The binder studied here covers a mostly helical stretch of programmed cell death protein 5, where exposed hydrophobic side chains lie between positively charged ones.

Target sequence: MADDELEAIRAKRMAELQQQMGGGEASQHREQQEEMKRRESEMKNQMLSQILDQQARARLNSIALVKPEKAKMVEGMLIQMASKGQLGGKIGDAQLVSMV

Starting binder, a 76-residue minibinder: SNEEILSILDSFSSPPFKRLRNVFEKIKGDNEKAQKIFKRHIKTFEDLLKSDDDDDEELKEAIKVLKKLLKILKKQ

The predicted pose of the binder on its target:
């Protein structure tokens, strides 16, 4: 397990070369965490695509370029509203503008 | 040219421009698509300026840069 951030970085680079032959426990845990994060992001994106029409999705992607924290807040609100059955249909561009 | 656009984007170090550079890399082979995407970003960023109480200089700069890049795309 990598316990020291800085020393682990240098040891990790040397161990990665050696681990190409067998693999280490710390590398396996990091890969599993990265895979779970990717799967969670994919599920979130699929849910948002069902919640938002194409124009609203594009607007949210644009907001994320300059204000990623605001985009995350809006994404969370949309997912929460959908889970509570508070959405009667897809969210359009104008509705998204009013939420931002 | 696309190289000119990348050079302009690379001259900025802040995260919005790095993200924008990555977006452009994916679409640079389709000039009409790139124009549509930049126009959409400009509109969204202008709307954000209107709705925010912050005087966001980074957002204003991003709009200026996008408009310059859009002119370069239109000349290609």
């Amino acid at each position: 397990m990598a316990d020291d951030e800085l020393e682990a970085i240098r040891a990790k680079r040397m161990a990665e070369l050696q681990q190409q032959m067998g693999g280490g426990e710390a590398s396996q845990h990091r890969e599993q965490q990265e895979e779970m994060k990717r799967r969670e992001s994919e599920m979130k994106n699929q849910m948002l695509s069902q919640i938002l029409d194409q124009q609203a999705r594009a607007r949210l992607n644009s907001i994320a370029l300059v204000k990623p924290e605001k985009a995350k807040m809006v994404e969370g609100m949309l997912i929460q509203m959908a889970s509570k059955g508070q959405l009667g249909g897809k969210i359009g561009d104008a509705q998204l503008v009013s939420m931002v | 040219s696309n190289e000119e656009i990348l050079s302009i984007l690379d001259s900025f170090s802040s995260p919005p421009f790095k993200r924008l550079r990555n977006v452009f890399e994916k679409i640079k082979g389709d000039n009409e698509k790139a124009q549509k995407i930049f126009k959409r970003h400009i509109k969204t960023f202008e709307d954000l300026l209107k709705s925010d109480d912050d005087d966001d200089e980074e957002l204003k700069e991003a709009i200026k840069v996008l408009k310059k890049l859009l002119k370069i795309l239109k000349k290609q």

The target's Ile63, Leu65 and Val66 form the hydrophobic patch, with Ala58, Arg59 and Ser62 on one side and Lys67 and Lys70 on the other. The binder meets it mainly through helix 3, helped by helices 2 and 4 and an acidic loop. All structures, and all gains, losses and ties, are computed rather than measured.

## Round 1

D47E/D56W ranks far worse than the starting design. The binder's Asp47 and Asp56 originally form salt bridges with the target's Arg59 and Lys67. Glutamate keeps the charge and tryptophan does not, but the variant cannot be placed reliably, so its contacts are unknown.

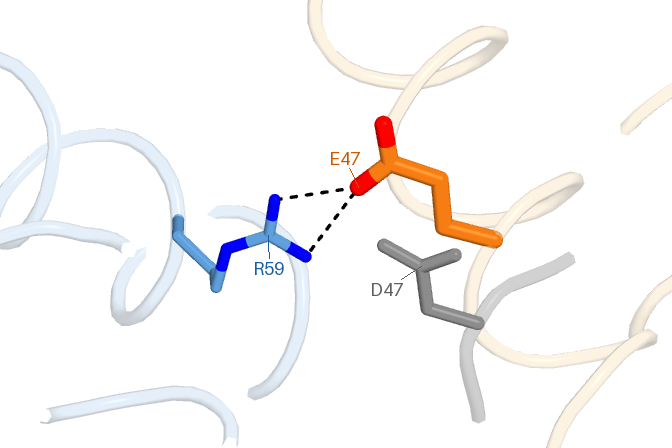
D47E beside the target's Arg59, with the old side chain gray, the new one orange and target residues blue. The close-ups each come from a single predicted structure, whose polar contacts are dashed; a bond that most other predictions lack is treated as absent in the text.

## Round 2

P16D/R19H/L48I is predicted to bind far more weakly. The replaced residues contact the target's Val66, Leu65 and Ile63, respectively. No dependable pose emerges, although a charge beside Val66 is one plausible difficulty.

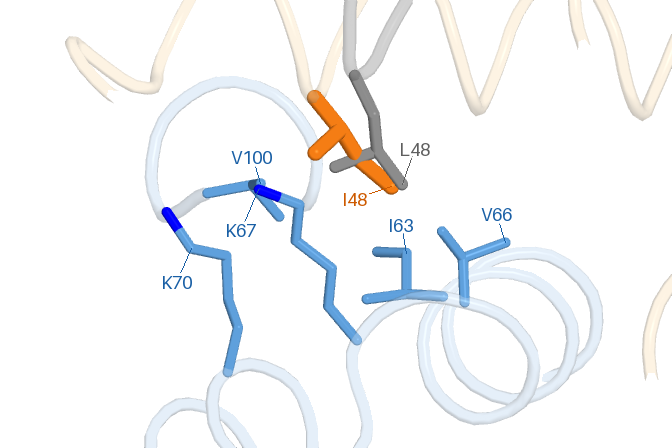
L48I with the target's Ile63, Val66 and Lys67.

## Round 3

R19L/H41L/D56Q also ranks far worse, with its placement uncertain. Leucine side chains cannot make the hydrogen bonds that the binder's Arg19 and His41 form with the target's Leu65 backbone and Ser62. Glutamine, being neutral, cannot preserve the salt bridge to the target's Lys67.

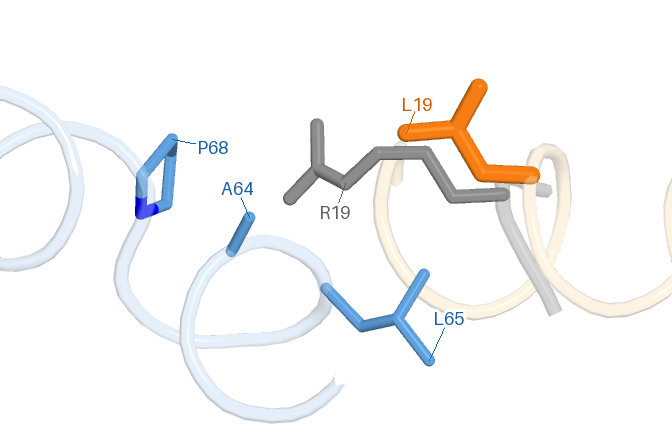
R19L, overlaid on the earlier pose, near the target's Ala64, Leu65 and Pro68.

## Round 4

With R19L/L20P, predicted binding weakens. The binder's Leu19 still touches the target's Leu65 but lacks arginine's hydrogen bond, and both position 20 and His41 lose contact with that leucine. Proline may also distort helix 2, and the binder's Lys43 now approaches the like-charged target Arg59.

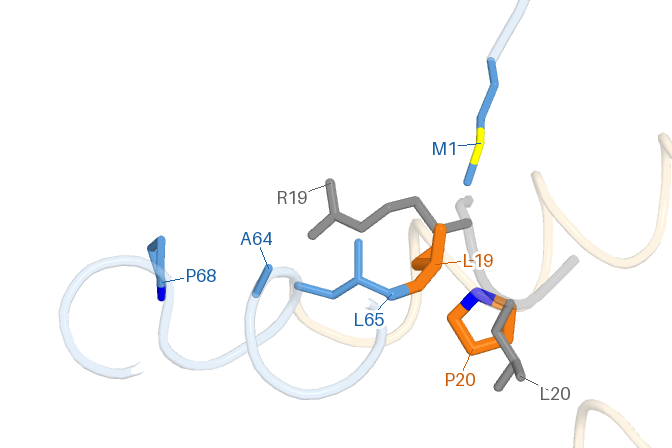
R19L/L20P near the target's Ala64, Leu65 and Pro68.

## Round 5

R40E/K71E leaves the ranking essentially unchanged. The binder's Arg40 rests against the target's Ala58, whereas glutamate only grazes Ala58 and Ser62. The binder's Thr44 gains contact with the target's Arg59, and position 71 stays off the interface. A positive charge at position 40 seems dispensable.

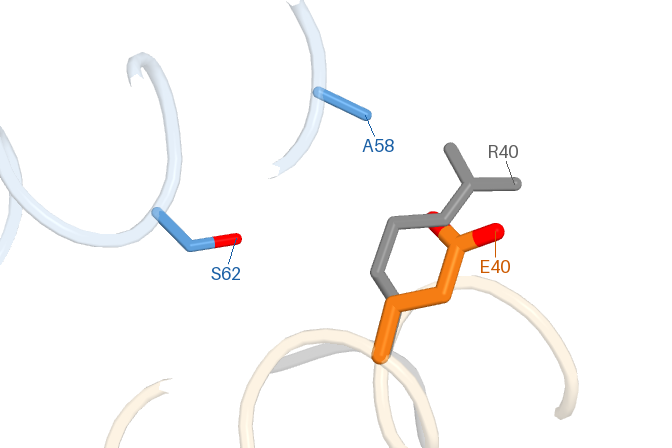
R40E beside the target's Ala58 and Ser62.

## Round 6

P16Y/L48I ranks far worse and yields no trustworthy pose. Tyrosine is much bulkier than the proline that meets the target's Val66, while isoleucine branches closer to the backbone than the leucine against Ile63. L48I recurs from round 2, but again alongside a change to the binder's Pro16, so neither can be singled out.

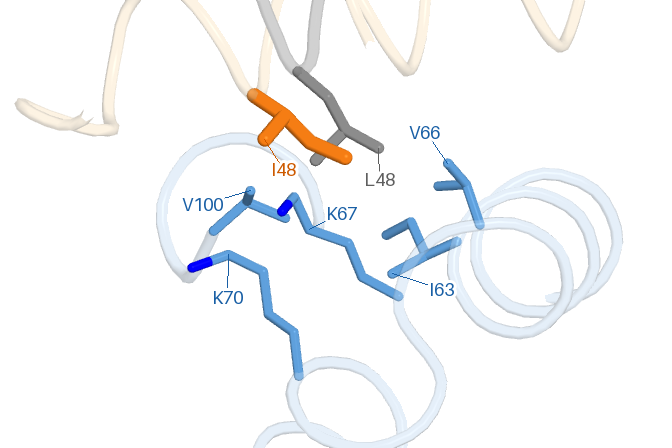
L48I with the target's Ile63, Val66 and Lys70.

## Round 7

Predicted binding is far weaker for R19V/H41W/D47Y. The binder shifts: Val19 reaches the target's Ile9 and Lys12, Trp41 hydrogen-bonds to its Glu5, and Tyr47 meets its Val97. Contact with the target's Leu65 survives, but the hydrogen bonds to that residue and Ser62 disappear, as does position 47's salt bridge to Arg59. The new contacts apparently do not compensate.

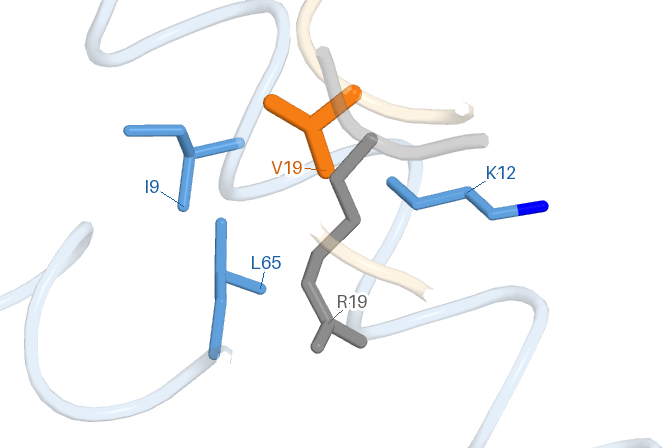
R19V, with the old binder overlaid on the new pose, near the target's Ile9, Lys12 and Leu65.

## Round 8

H41W/L59R falls to a far worse rank, and its pose is unresolved. Tryptophan may crowd the space histidine occupies beside the target's Ser62 and Leu65. Arginine replaces a hydrophobic partner of the target's Val66 and could be repelled by Lys67.

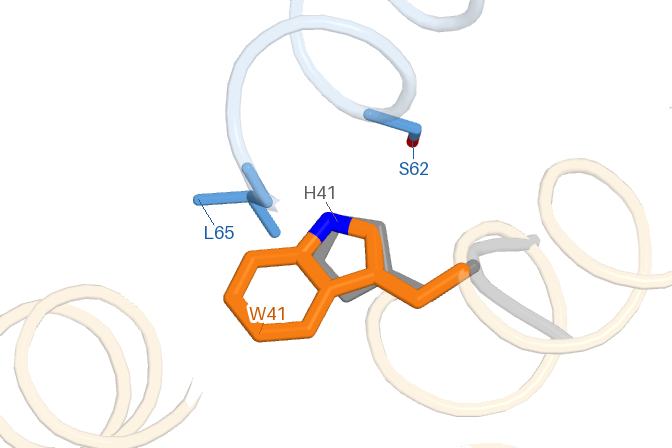
H41W, overlaid on the earlier pose, beside the target's Ser62 and Leu65.

## Round 9

R40L/D56E is predicted to bind more weakly. Leucine keeps the contact with the target's Ala58, but glutamate, despite its charge, loses the salt bridge to Lys67. The binder's Asp52, Leu48 and Phe45 also part from the target's Lys70, Ile63 and Ser62, respectively, although Thr44 gains a hydrogen bond to Arg59. Side-chain length may matter in the acidic loop.

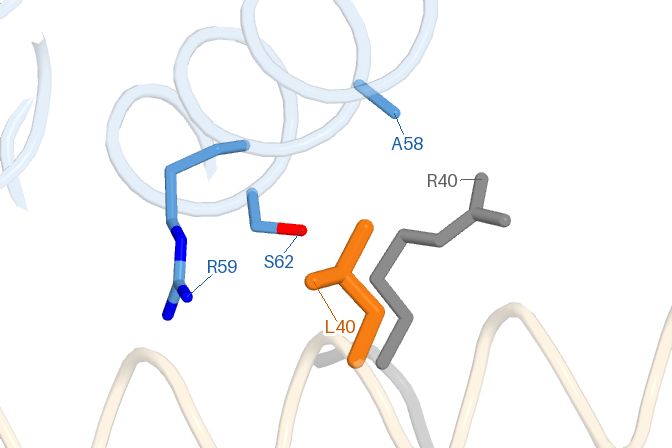
R40L near the target's Ala58, Arg59 and Ser62.

## Round 10

N22K/K33L/T44V ranks better and replaces the start as the best design so far. The binder's Thr44 touches the target's Ser62, and valine adds contact with Arg59. Exchanging a hydroxyl for a methyl may suit the aliphatic part of that arginine. Positions 22 and 33 make no lasting target contact, but could contribute indirectly.

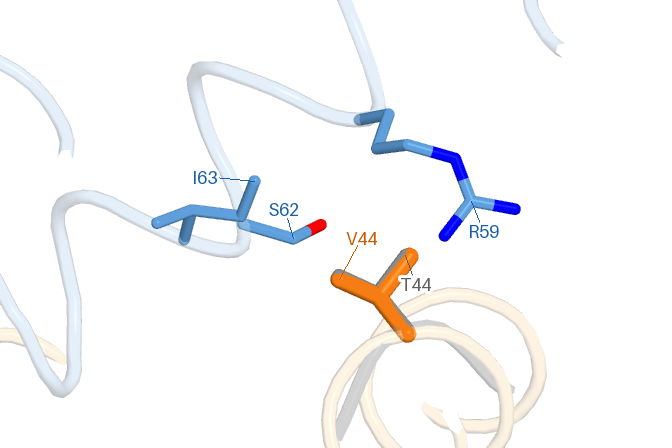
T44V with the target's Arg59, Ser62 and Ile63.

## Round 11

S13K/K36E/A62S ranks about level with the round 10 design. None of these binder positions engages the target before or after. Elsewhere, the binder's Arg19 loses its hydrogen bond, and Arg40 and His41 sit less closely against the target's Ala58 and Ser62, without evident cost.

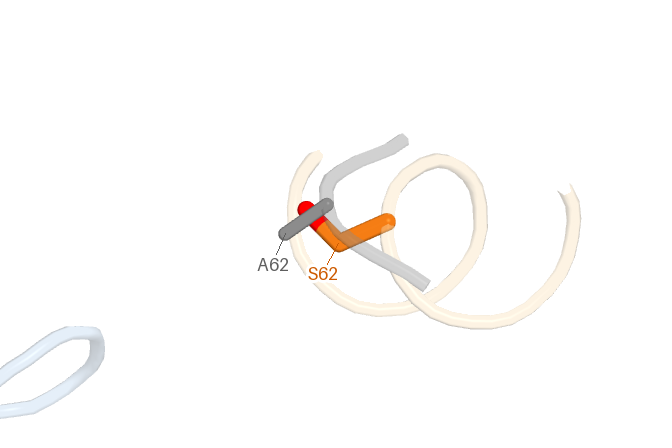
The binder's A62S, with no target residue close enough to draw.

## Round 12

D30N/S51Q makes little difference to predicted binding. Position 30 remains off the interface. The longer Gln51 brushes the target's Val97 and Val100, which serine does not reach, but this seems too slight to matter.

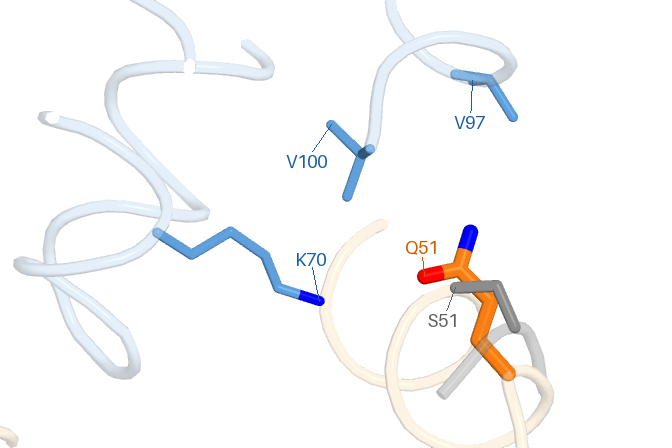
S51Q near the target's Lys70, Val97 and Val100.

## Round 13

P16M/R40F/L59F ranks far worse. The binder's Met16 and Phe59 still meet the target's Val66, and Phe40 its Ala58, but the pose moves and new contacts form around the target's Lys67 and Pro68. Extra bulk may displace the binder, since the added contacts bring no net benefit.

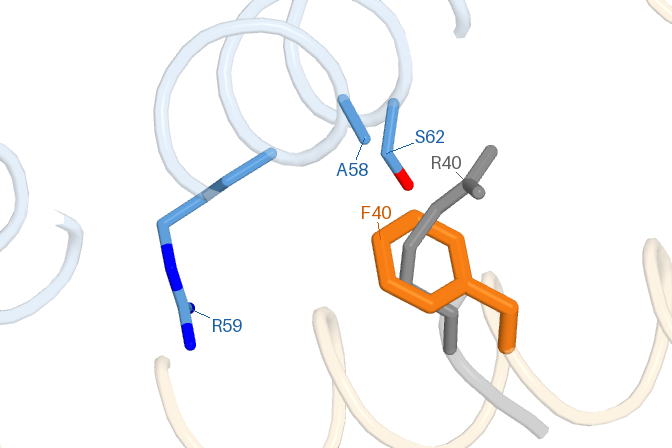
R40F near the target's Ala58, Arg59 and Ser62.

## Round 14

For V44A/K74E, the ranking holds roughly steady. Alanine only skims the target's Arg59 and Ser62, while the binder's Arg19 and Leu48 gain contact with the target's Pro68 and Lys67. Position 74 remains off the interface. Valine's fuller contact therefore appears inessential.

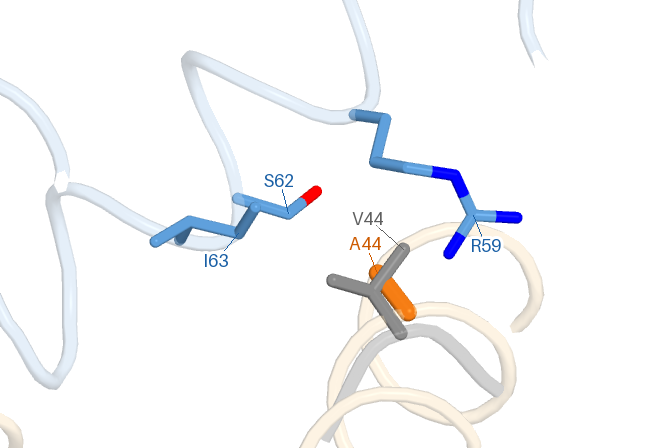
V44A with the target's Arg59, Ser62 and Ile63.

## Round 15

S7E/K28F/S51Q is predicted to bind more weakly. The binder's Gln51 now lies against the target's Val100, while positions 7 and 28 touch the target neither before nor after. Round 12 tolerates S51Q, which points toward the other mutations, but the contacts offer no explanation.

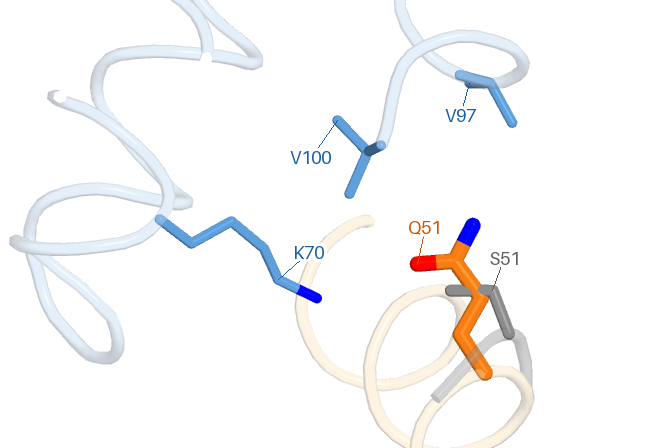
S51Q beside the target's Lys70, Val97 and Val100.

## Round 16

V44F/F45V ranks far worse and cannot be positioned with certainty. The swap puts a large ring against the target's Arg59 and Ser62 and removes the one spanning Ser62, Leu65 and Val66. This could create both a clash and a gap.

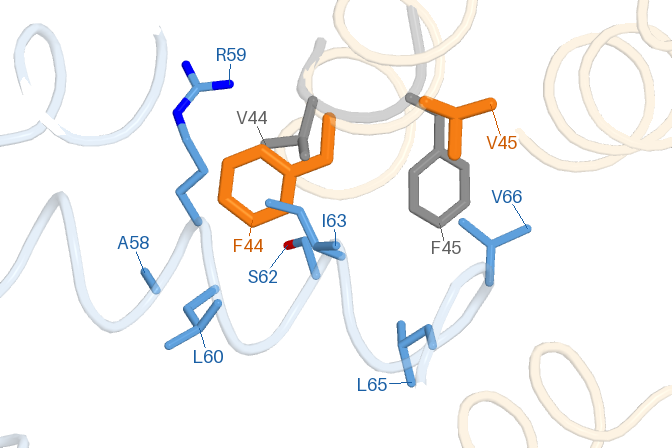
V44F/F45V, overlaid on the earlier pose, with the target's Arg59, Ser62, Leu65 and Val66.

## Round 17

I37T/R40L is predicted to bind more tightly and becomes the best design so far. Leucine keeps arginine's contact with the target's Ala58 and removes a positive charge near Arg59. Position 37 makes no steady contact, and the binder's Phe45 leaves the target's Ser62. R40L's opposite outcome in round 9 suggests D56E was the problem there, though its own contribution is never isolated.

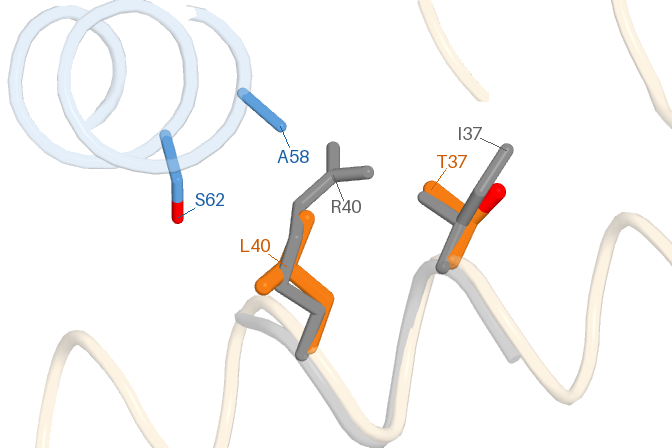
I37T/R40L near the target's Ala58 and Ser62.

## What the target favors

The best design overall carries N22K/K33L/I37T/R40L/T44V and ranks far better than the start, with a confidently predicted interface.

Final sequence: SNEEILSILDSFSSPPFKRLRKVFEKIKGDNELAQKTFKLHIKVFEDLLKSDDDDDEELKEAIKVLKKLLKILKKQ

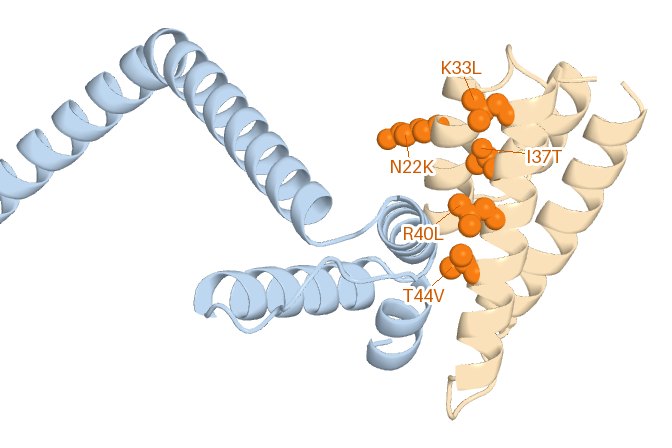
The final complex, with the target pale blue, the binder pale orange and side chains differing from the start as orange spheres.

The predictions favor a close hydrophobic fit over the central patch. The binder's Pro16, Phe45 and Leu59 surround the target's Val66, its Leu48 meets Ile63, and its Val23 touches Leu65. An aliphatic leucine at position 40 suits the target's Ala58, and a small nonpolar residue at 44 suits Arg59 and Ser62.

Around this core, the predictions favor keeping the binder's Arg19 and His41, which hydrogen-bond to the target's Leu65 backbone and Ser62. They also favor aspartates facing the target's positive charges: Asp47 for Arg59, Asp52 for Lys67 and Lys70, and Asp56 for Lys67.

Variants that put aromatic bulk at binder positions 16, 40, 41, 44 or 59, place proline at 20, or replace Asp47 or Asp56 all rank worse. Because every round combines mutations, these are patterns to avoid rather than established effects of single residues.